The target is bacterial serine acetyltransferase: MMAWIQGYDHLKYWRRRASVVDRDSAASLLRKLWYLYYIKKVDARHGCSFGTNLNGGASFDSPPLLPHGPAGIFVGHNVKIGRGVTIFQQVTISHGGGI

The starting binder is a nanobody, numbered sequentially along its chain: QVQLQESGGGLVQAGGSLRLSCAASGRTFIDHPPGWFRQAPGKEREFVATILSIDDDTYYTDSVKGRFTISRDNAKNTVYLQMNSLKPDDTAVYYCAAFDDDNYDYIYHYDYSYWGQGTQVTVSS

Backbone model:
């Protein structure tokens, strides 16, 4: 409800992000670029970043739980995040970190 | 409604350069990320380059990286493709395209909704 009202769809975001970052994904380059455009639009709208690169970036073993949405969360592009992690608002996770 | 017009195609020797232009009417390329595609005889249309309007990041198919540069001029509502070090394999009809953001979530194949008529590029050996 709150994510939809604010234009953040958690399941769509993380499904599309998974396709963008996975070098071995079956998705075409064009599909990855459209998903990346979607990711960039959502990140700009909500003031966040989960370190998404085409065929790279921050590694998440599973989509994190975001109880207060994505706003103000910034994850470095070299970061590795384990399964089942919860990230609250206004959190910065920088280079070389792992949780 | 967006209308796209390519120009700048022609015949060029291998190793030469061409600059393609695509002028848009109607809406600006800020709202509709532009791209260049090409189609050689007997082949499917393939993606060449795009510039994402939010941050101006550019993306290219592997075969043109380092040789082609996409850019845009928002004041002129125009996108460009600078093609250097041209090879005979670059011979194709080049199309300018723009994505219709209004239909983004309803399209299973994430294709561009607006297309120009194409401009021929022929690279002789």
């Amino acid at each position: 409800m709150m994510a939809w009202i604010q234009g953040y769809d958690h399941l769509k975001y993380w499904r599309r992000r998974a396709s963008v970052v996975d070098r071995d994904s079956a998705a075409s380059l064009l599909r990855k670029l459209w998903y990346l455009y979607y990711i960039k639009k959502v990140d700009a709208r909500h003031g966040c970043s989960f370190g998404t690169n085409l065929n790279g970036g921050a590694s998440f073993d599973s989509p994190p739980l975001l109880p207060h949405g994505p706003a103000g969360i910034f994850v470095g592009h070299n970061v590795k995040i384990g399964r089942g992690v919860t990230i609250f608002q206004q959190v910065t996770i920088s280079h070389g970190g792992g949780i | 409604q967006v209308q796209l017009q390519e120009s700048g195609g022609g015949l060029v020797q291998a190793g030469g350069s061409l600059r393609l232009s695509c002028a848009a009417s109607g809406r600006t390329f800020i709202d509709h990320p532009p791209g260049w595609f090409r189609q050689a005889p007997g082949k499917e249309r393939e993606f060449v380059a795009t510039i994402l309007s939010i941050d101006d990041d550019t993306y290219y198919t592997d075969s043109v990286k380092g040789r082609f540069t996409i850019s845009r001029d928002n004041a002129k509502n125009t996108v460009y493709l600078q093609m250097n070090s041209l090879k005979p394999d670059d011979t194709a009809v080049y199309y300018c395209a723009a994505f219709d953001d209004d239909n983004y979530d309803y399209i299973y194949h994430y294709d561009y909704s607006y297309w120009g008529q194409g401009t021929q590029v022929t690279v002789s050996s």

All structures and binding effects here are computed estimates that only experiments could confirm.

## Design 1: D57N/F99L/D105T

D57N/F99L/D105T is predicted to bind worse than the starting nanobody, which remains the template, the best design so far. In the template, D57 in CDR2 and D105 in CDR3 form salt bridges with target K40 and K12, while F99 lies against target W34. The edits remove two charges and an aromatic ring. Any could matter, and the variant's placement is too uncertain to say which.

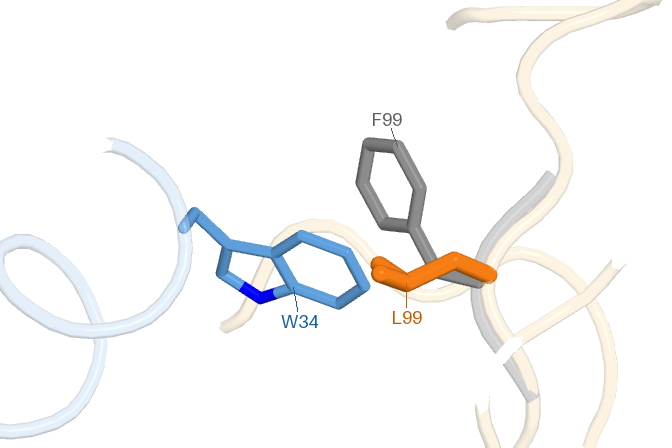
F99L overlaid on the earlier pose near target W34, with the old side chain gray, the new one orange and the target blue. In every panel, a dashed line is a polar contact in that particular model; the description keeps to bonds found in a majority of the models.

## Design 2: D55Y/F99L/Y112Q

D55Y/F99L/Y112Q is expected to be a weaker binder and is set aside. Tyrosine cannot reproduce the salt bridge between D55 in CDR2 and target K40, and F99 again loses its ring. Y112 only grazes target L30 in the template. No reliable pose emerges, and although both designs so far share F99L, neither isolates it.

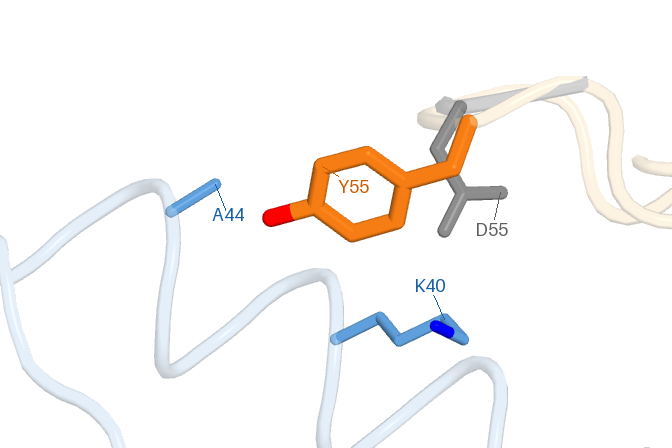
D55Y beside target K40 and A44.

## Design 3: I107D

With I107D in CDR3, predicted affinity is higher. The isoleucine has no persistent partner, whereas the aspartate forms a salt bridge with target R16 and a hydrogen bond to target Y35. An idle hydrophobic group gives way to a negative charge, which plausibly suits this basic part of the target. This design becomes the template.

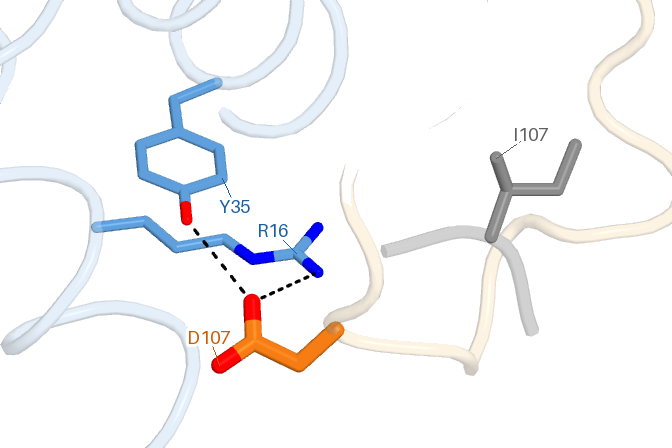
I107D near target R16 and Y35, with the old binder overlaid on the new pose.

## Design 4: L52K/Y106D/Y110A

L52K/Y106D/Y110A is predicted to be very harmful, and the template stays. L52 in CDR2 nestles against target L36, Y37 and K40, so lysine would bring a positive charge to a largely nonpolar patch beside another lysine. In CDR3, Y106 hydrogen-bonds to target R16 through the backbone and Y110 brushes target W34. Without a dependable pose, charge repulsion is only one possible cause.

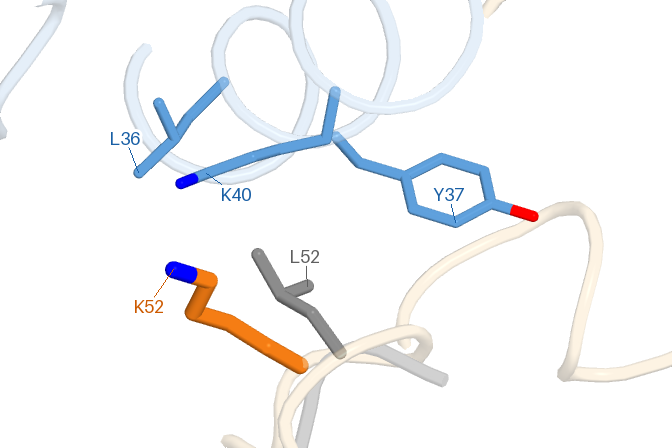
L52K among target L36, Y37 and K40.

## Design 5: Y104V

Y104V in CDR3 is predicted to be harmless, with no clear gain, and is not adopted. The tyrosine rests against target Y38, while the valine makes a backbone hydrogen bond to target R16. One interaction may offset the other, and a large ring seems unnecessary here.

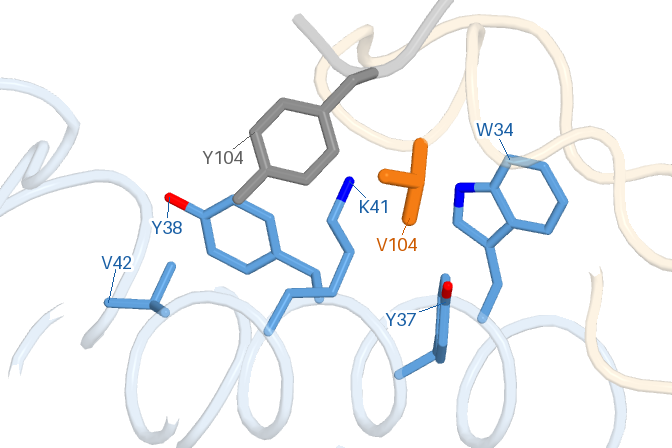
Y104V with target W34, Y37, Y38, K41 and V42.

## Design 6: D107E

Predicted affinity is about the same with D107E, so the template keeps aspartate. The longer glutamate gives up the links to target R16 and Y35 and merely skims target R31. Since both acids fare alike, the benefit over isoleucine may come from negative charge near a basic surface more than from a particular salt bridge.

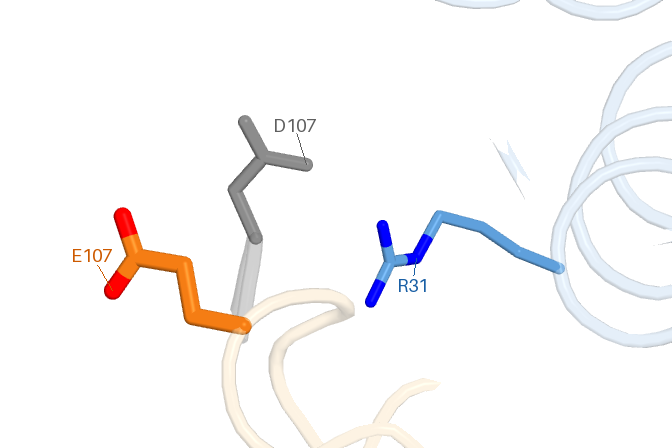
D107E near target R31, with the old binder overlaid on the new pose.

## Design 7: Y106W

Y106W is expected to bind about as well as the template and is not retained. The backbone hydrogen bond to target R16 fades to a slight touch, and the larger ring finds no new partner. This CDR3 side chain appears to contribute little directly.

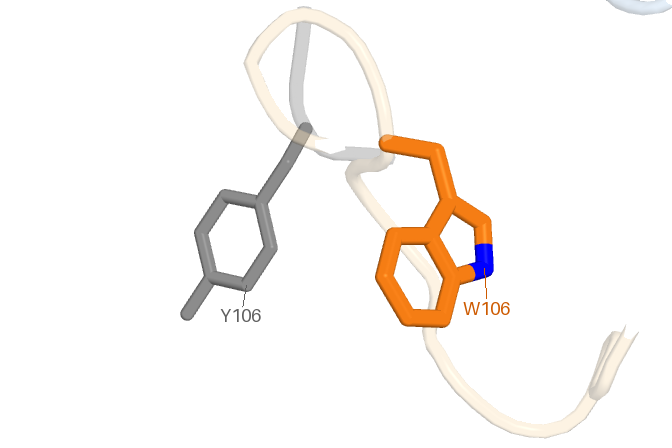
Y106W, with the old binder overlaid on the new pose and no target residue close enough to draw.

## Design 8: Y110I

Y110I in CDR3 leaves predicted affinity essentially unchanged, and the template stands. Isoleucine sits more fully against target W34 than the tyrosine does. A branched hydrocarbon is a reasonable partner for an indole ring, but the closer contact brings no evident benefit.

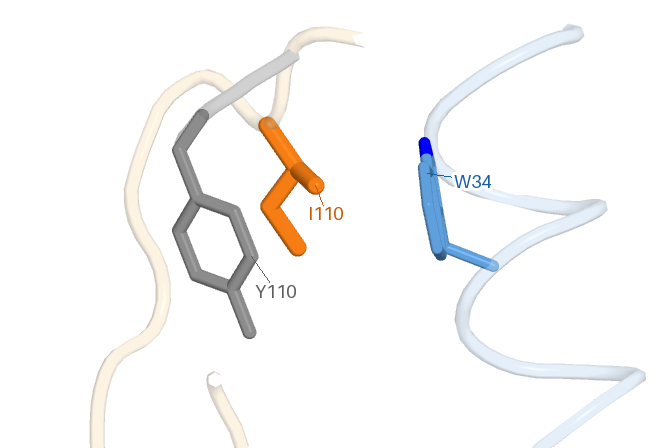
Y110I beside target W34.

## Design 9: Y104V/D105Y/Y106S

Y104V/D105Y/Y106S is predicted to bind better, and all three edits enter the template. V104 now touches target Y37, Y38 and K41 and makes a backbone hydrogen bond to R16. D105 has only slight contact with target K12 in the preceding template, whereas Y105 bonds to it through the backbone and lies against target Y38 and V42. S106 preserves the backbone bond to target R16, and binder D101 gains a hydrogen bond to target Y37.

Y104V alone is neutral, so the gain probably involves the other edits or their combination. Shifting the aromatic bulk along CDR3 may fit the loop more closely to the target helix.

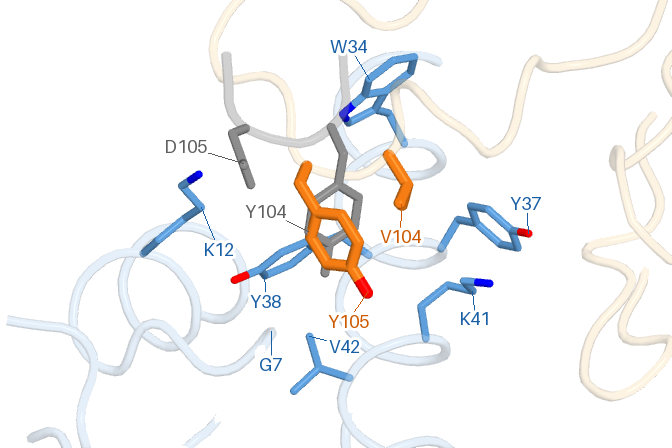
Y104V and D105Y with target residues including K12, Y37, Y38, K41 and V42.

## Design 10: D55V/D57P/S106Y

D55V/D57P/S106Y is expected to be a much weaker binder and is discarded. It removes both acids that pair with target K40, and proline may also strain CDR2. Position 106, whose backbone bonds to target R16, returns to a tyrosine that earlier templates tolerate. That points toward the CDR2 edits, though no trustworthy pose is available to check.

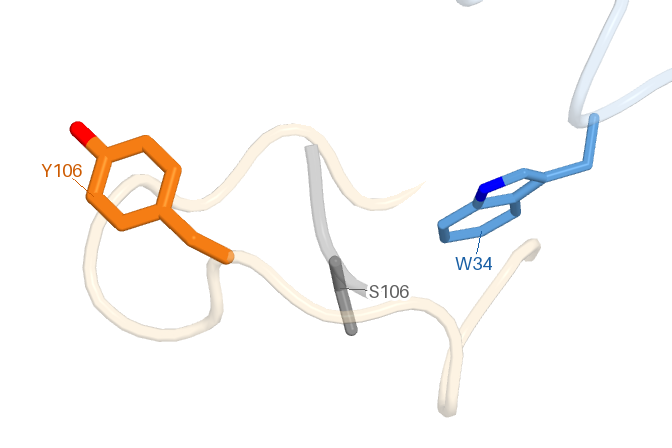
S106Y overlaid on the earlier pose near target W34.

## Design 11: D31E/Y59N/Y110K

Predicted affinity is far lower with D31E/Y59N/Y110K, so the template is unchanged. D31 in CDR1 scarcely reaches target Y37, but Y59 in CDR2 covers target L33, L36 and L54, and Y110 now leans on target W34. A small amide and a charged lysine are probably poor replacements on these hydrophobic surfaces. The variant has no well-defined placement, leaving each edit's share unknown.

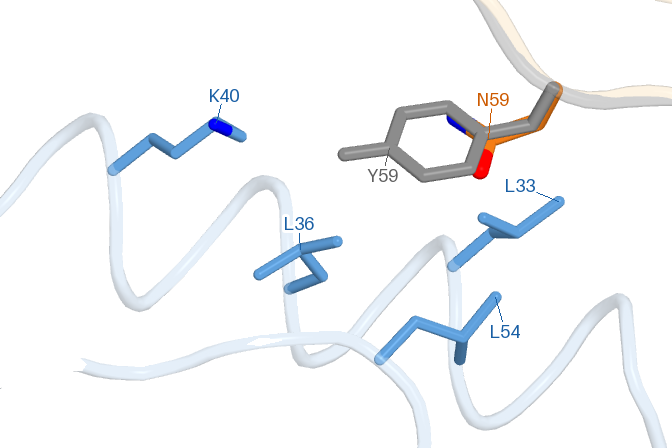
Y59N overlaid on the earlier pose near target L33, L36, K40 and L54.

## Design 12: L52F/D101V/H109D

L52F/D101V/H109D is predicted to be helpful and becomes the template. F52 keeps the leucine's contacts with target L36, Y37 and K40 and also reaches L33. In CDR3, V101 stays against target Y37 but gives up the aspartate's hydrogen bond to it and the salt bridge with K41. D109 has less contact with target W34 than the histidine does.

Meanwhile, binder S53 and the I54 backbone gain hydrogen bonds to target Y37, and V104 trades contact with target K41 for W34. A closer fit around Y37 may outweigh the losses, but no single edit can be credited.

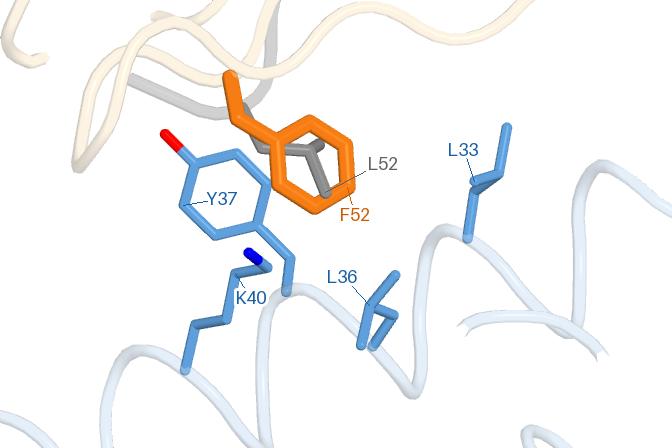
L52F among target L33, L36, Y37 and K40.

## Design 13: D57N/Y105D/Y110L

D57N/Y105D/Y110L is predicted to bind worse and is not kept. N57 loses the salt bridge with target K40. D105 retains the backbone bond to target K12 and pairs with K41, but loses the ring's contact with Y38. L110 still meets target W34. Binder Y112 gains contact with target L30, while I54 loses its bond to target Y37. The new interactions apparently fail to repay those removed.

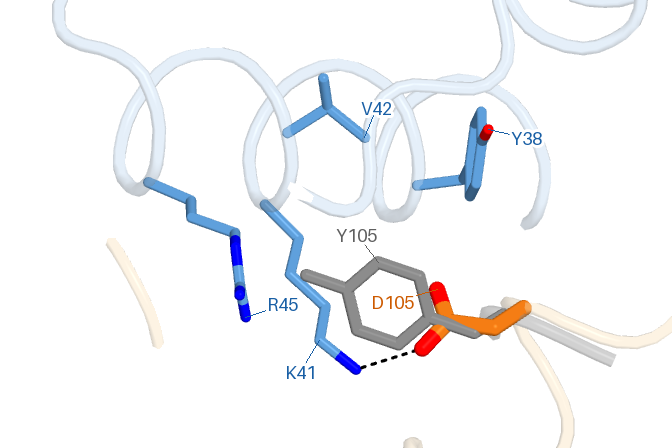
Y105D with target Y38, K41, V42 and R45.

## Design 14: F52I/Y105N/Y108F

F52I/Y105N/Y108F is expected to be a far weaker binder, and the template holds. I52 falls short of target L33, and N105 keeps none of the tyrosine's contacts with target K12, Y38 and K41. Position 108 has no lasting partner either way. Binder S53 and I54 also lose their bonds to target Y37, and N103 leaves target W34. Shrinking two contacting rings plausibly loosens both loops.

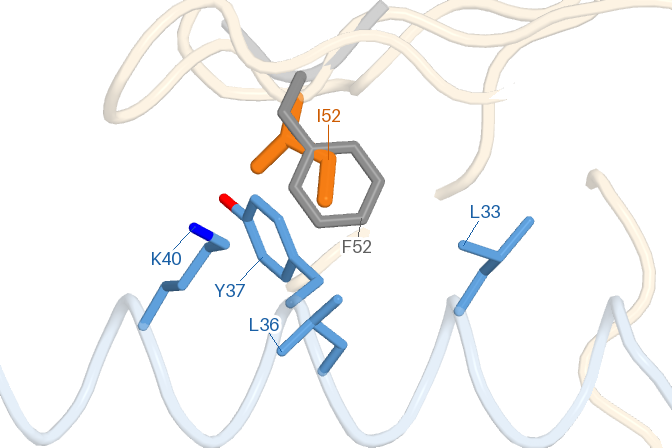
F52I among target L33, L36, Y37 and K40.

## Design 15: Y105L/S106G/D109E

Y105L/S106G/D109E is predicted to be harmful and is dropped. L105 still meets target Y38 and K41, but the backbone bonds from positions 105 and 106 to target K12 and R16 disappear, as does that from I54 to target Y37. E109 only brushes target R16, W34 and Y35. Glycine may make the loop too flexible, though its effect is not isolated.

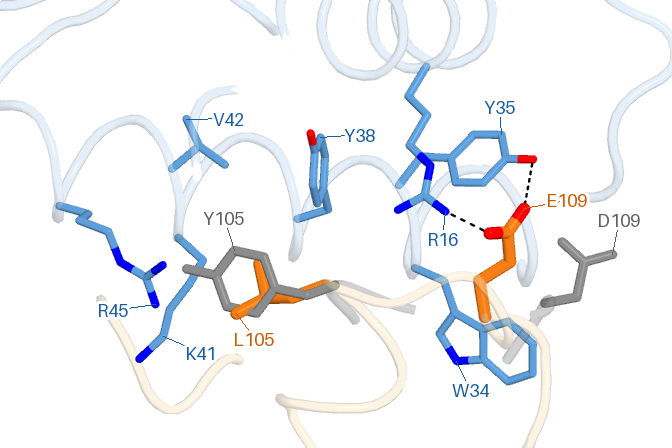
Y105L and D109E with target residues including R16, W34, Y35, Y38 and K41.

## Design 16: P33L

P33L in CDR1 makes no clear difference to predicted affinity and is not adopted. Both residues rest against target Y37. Binder Y59 gains a hydrogen bond to target K40 but leaves target L54, and binder I54 and F99 lose interactions with target Y37. These changes may roughly cancel.

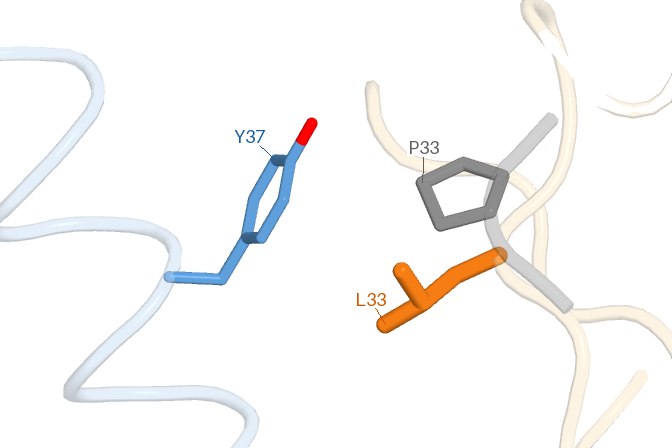
P33L beside target Y37.

## What the target wants

The best design overall is design 12, carrying L52F/D101V/Y104V/D105Y/Y106S/I107D/H109D. It is predicted to bind far better than the start, with moderate confidence in its modelled interface.

Its sequence is: QVQLQESGGGLVQAGGSLRLSCAASGRTFIDHPPGWFRQAPGKEREFVATIFSIDDDTYYTDSVKGRFTISRDNAKNTVYLQMNSLKPDDTAVYYCAAFDVDNVYSDYDYDYSYWGQGTQVTVSS

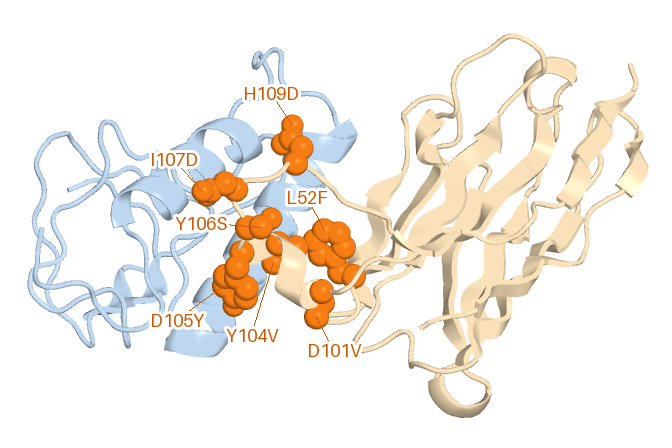
The final complex, with the target pale blue, the binder pale orange and side chains that differ from the start as orange spheres.

The predictions favor a nonpolar cover for the target's helical face. Framework F37 and F47 cover the L29, L30 and L33 patch, and aromatic F52 and Y59 continue across L33 and L36. Target Y37 is central, surrounded by binder P33, F52, I54, F99, V101 and V104 and hydrogen-bonded by S53 and the I54 backbone. Target W34 takes nonpolar partners at binder positions 99, 104 and 110, while target Y38 suits a compact V104 beside an aromatic Y105.

Around this core, the predictions favor acids facing the target's basic residues: binder D55 and D57 at K40, D102 at K41, and D107, which pairs with K12 in the final model. Backbone bonds from binder positions 104 to 106 hold target K12 and R16.

The changes to avoid, on evidence from combined edits only, are removing the CDR2 acids, placing lysine against the hydrophobic face, shrinking the rings at binder positions 52, 59, 99 or 105, and putting proline at 57 or glycine at 106.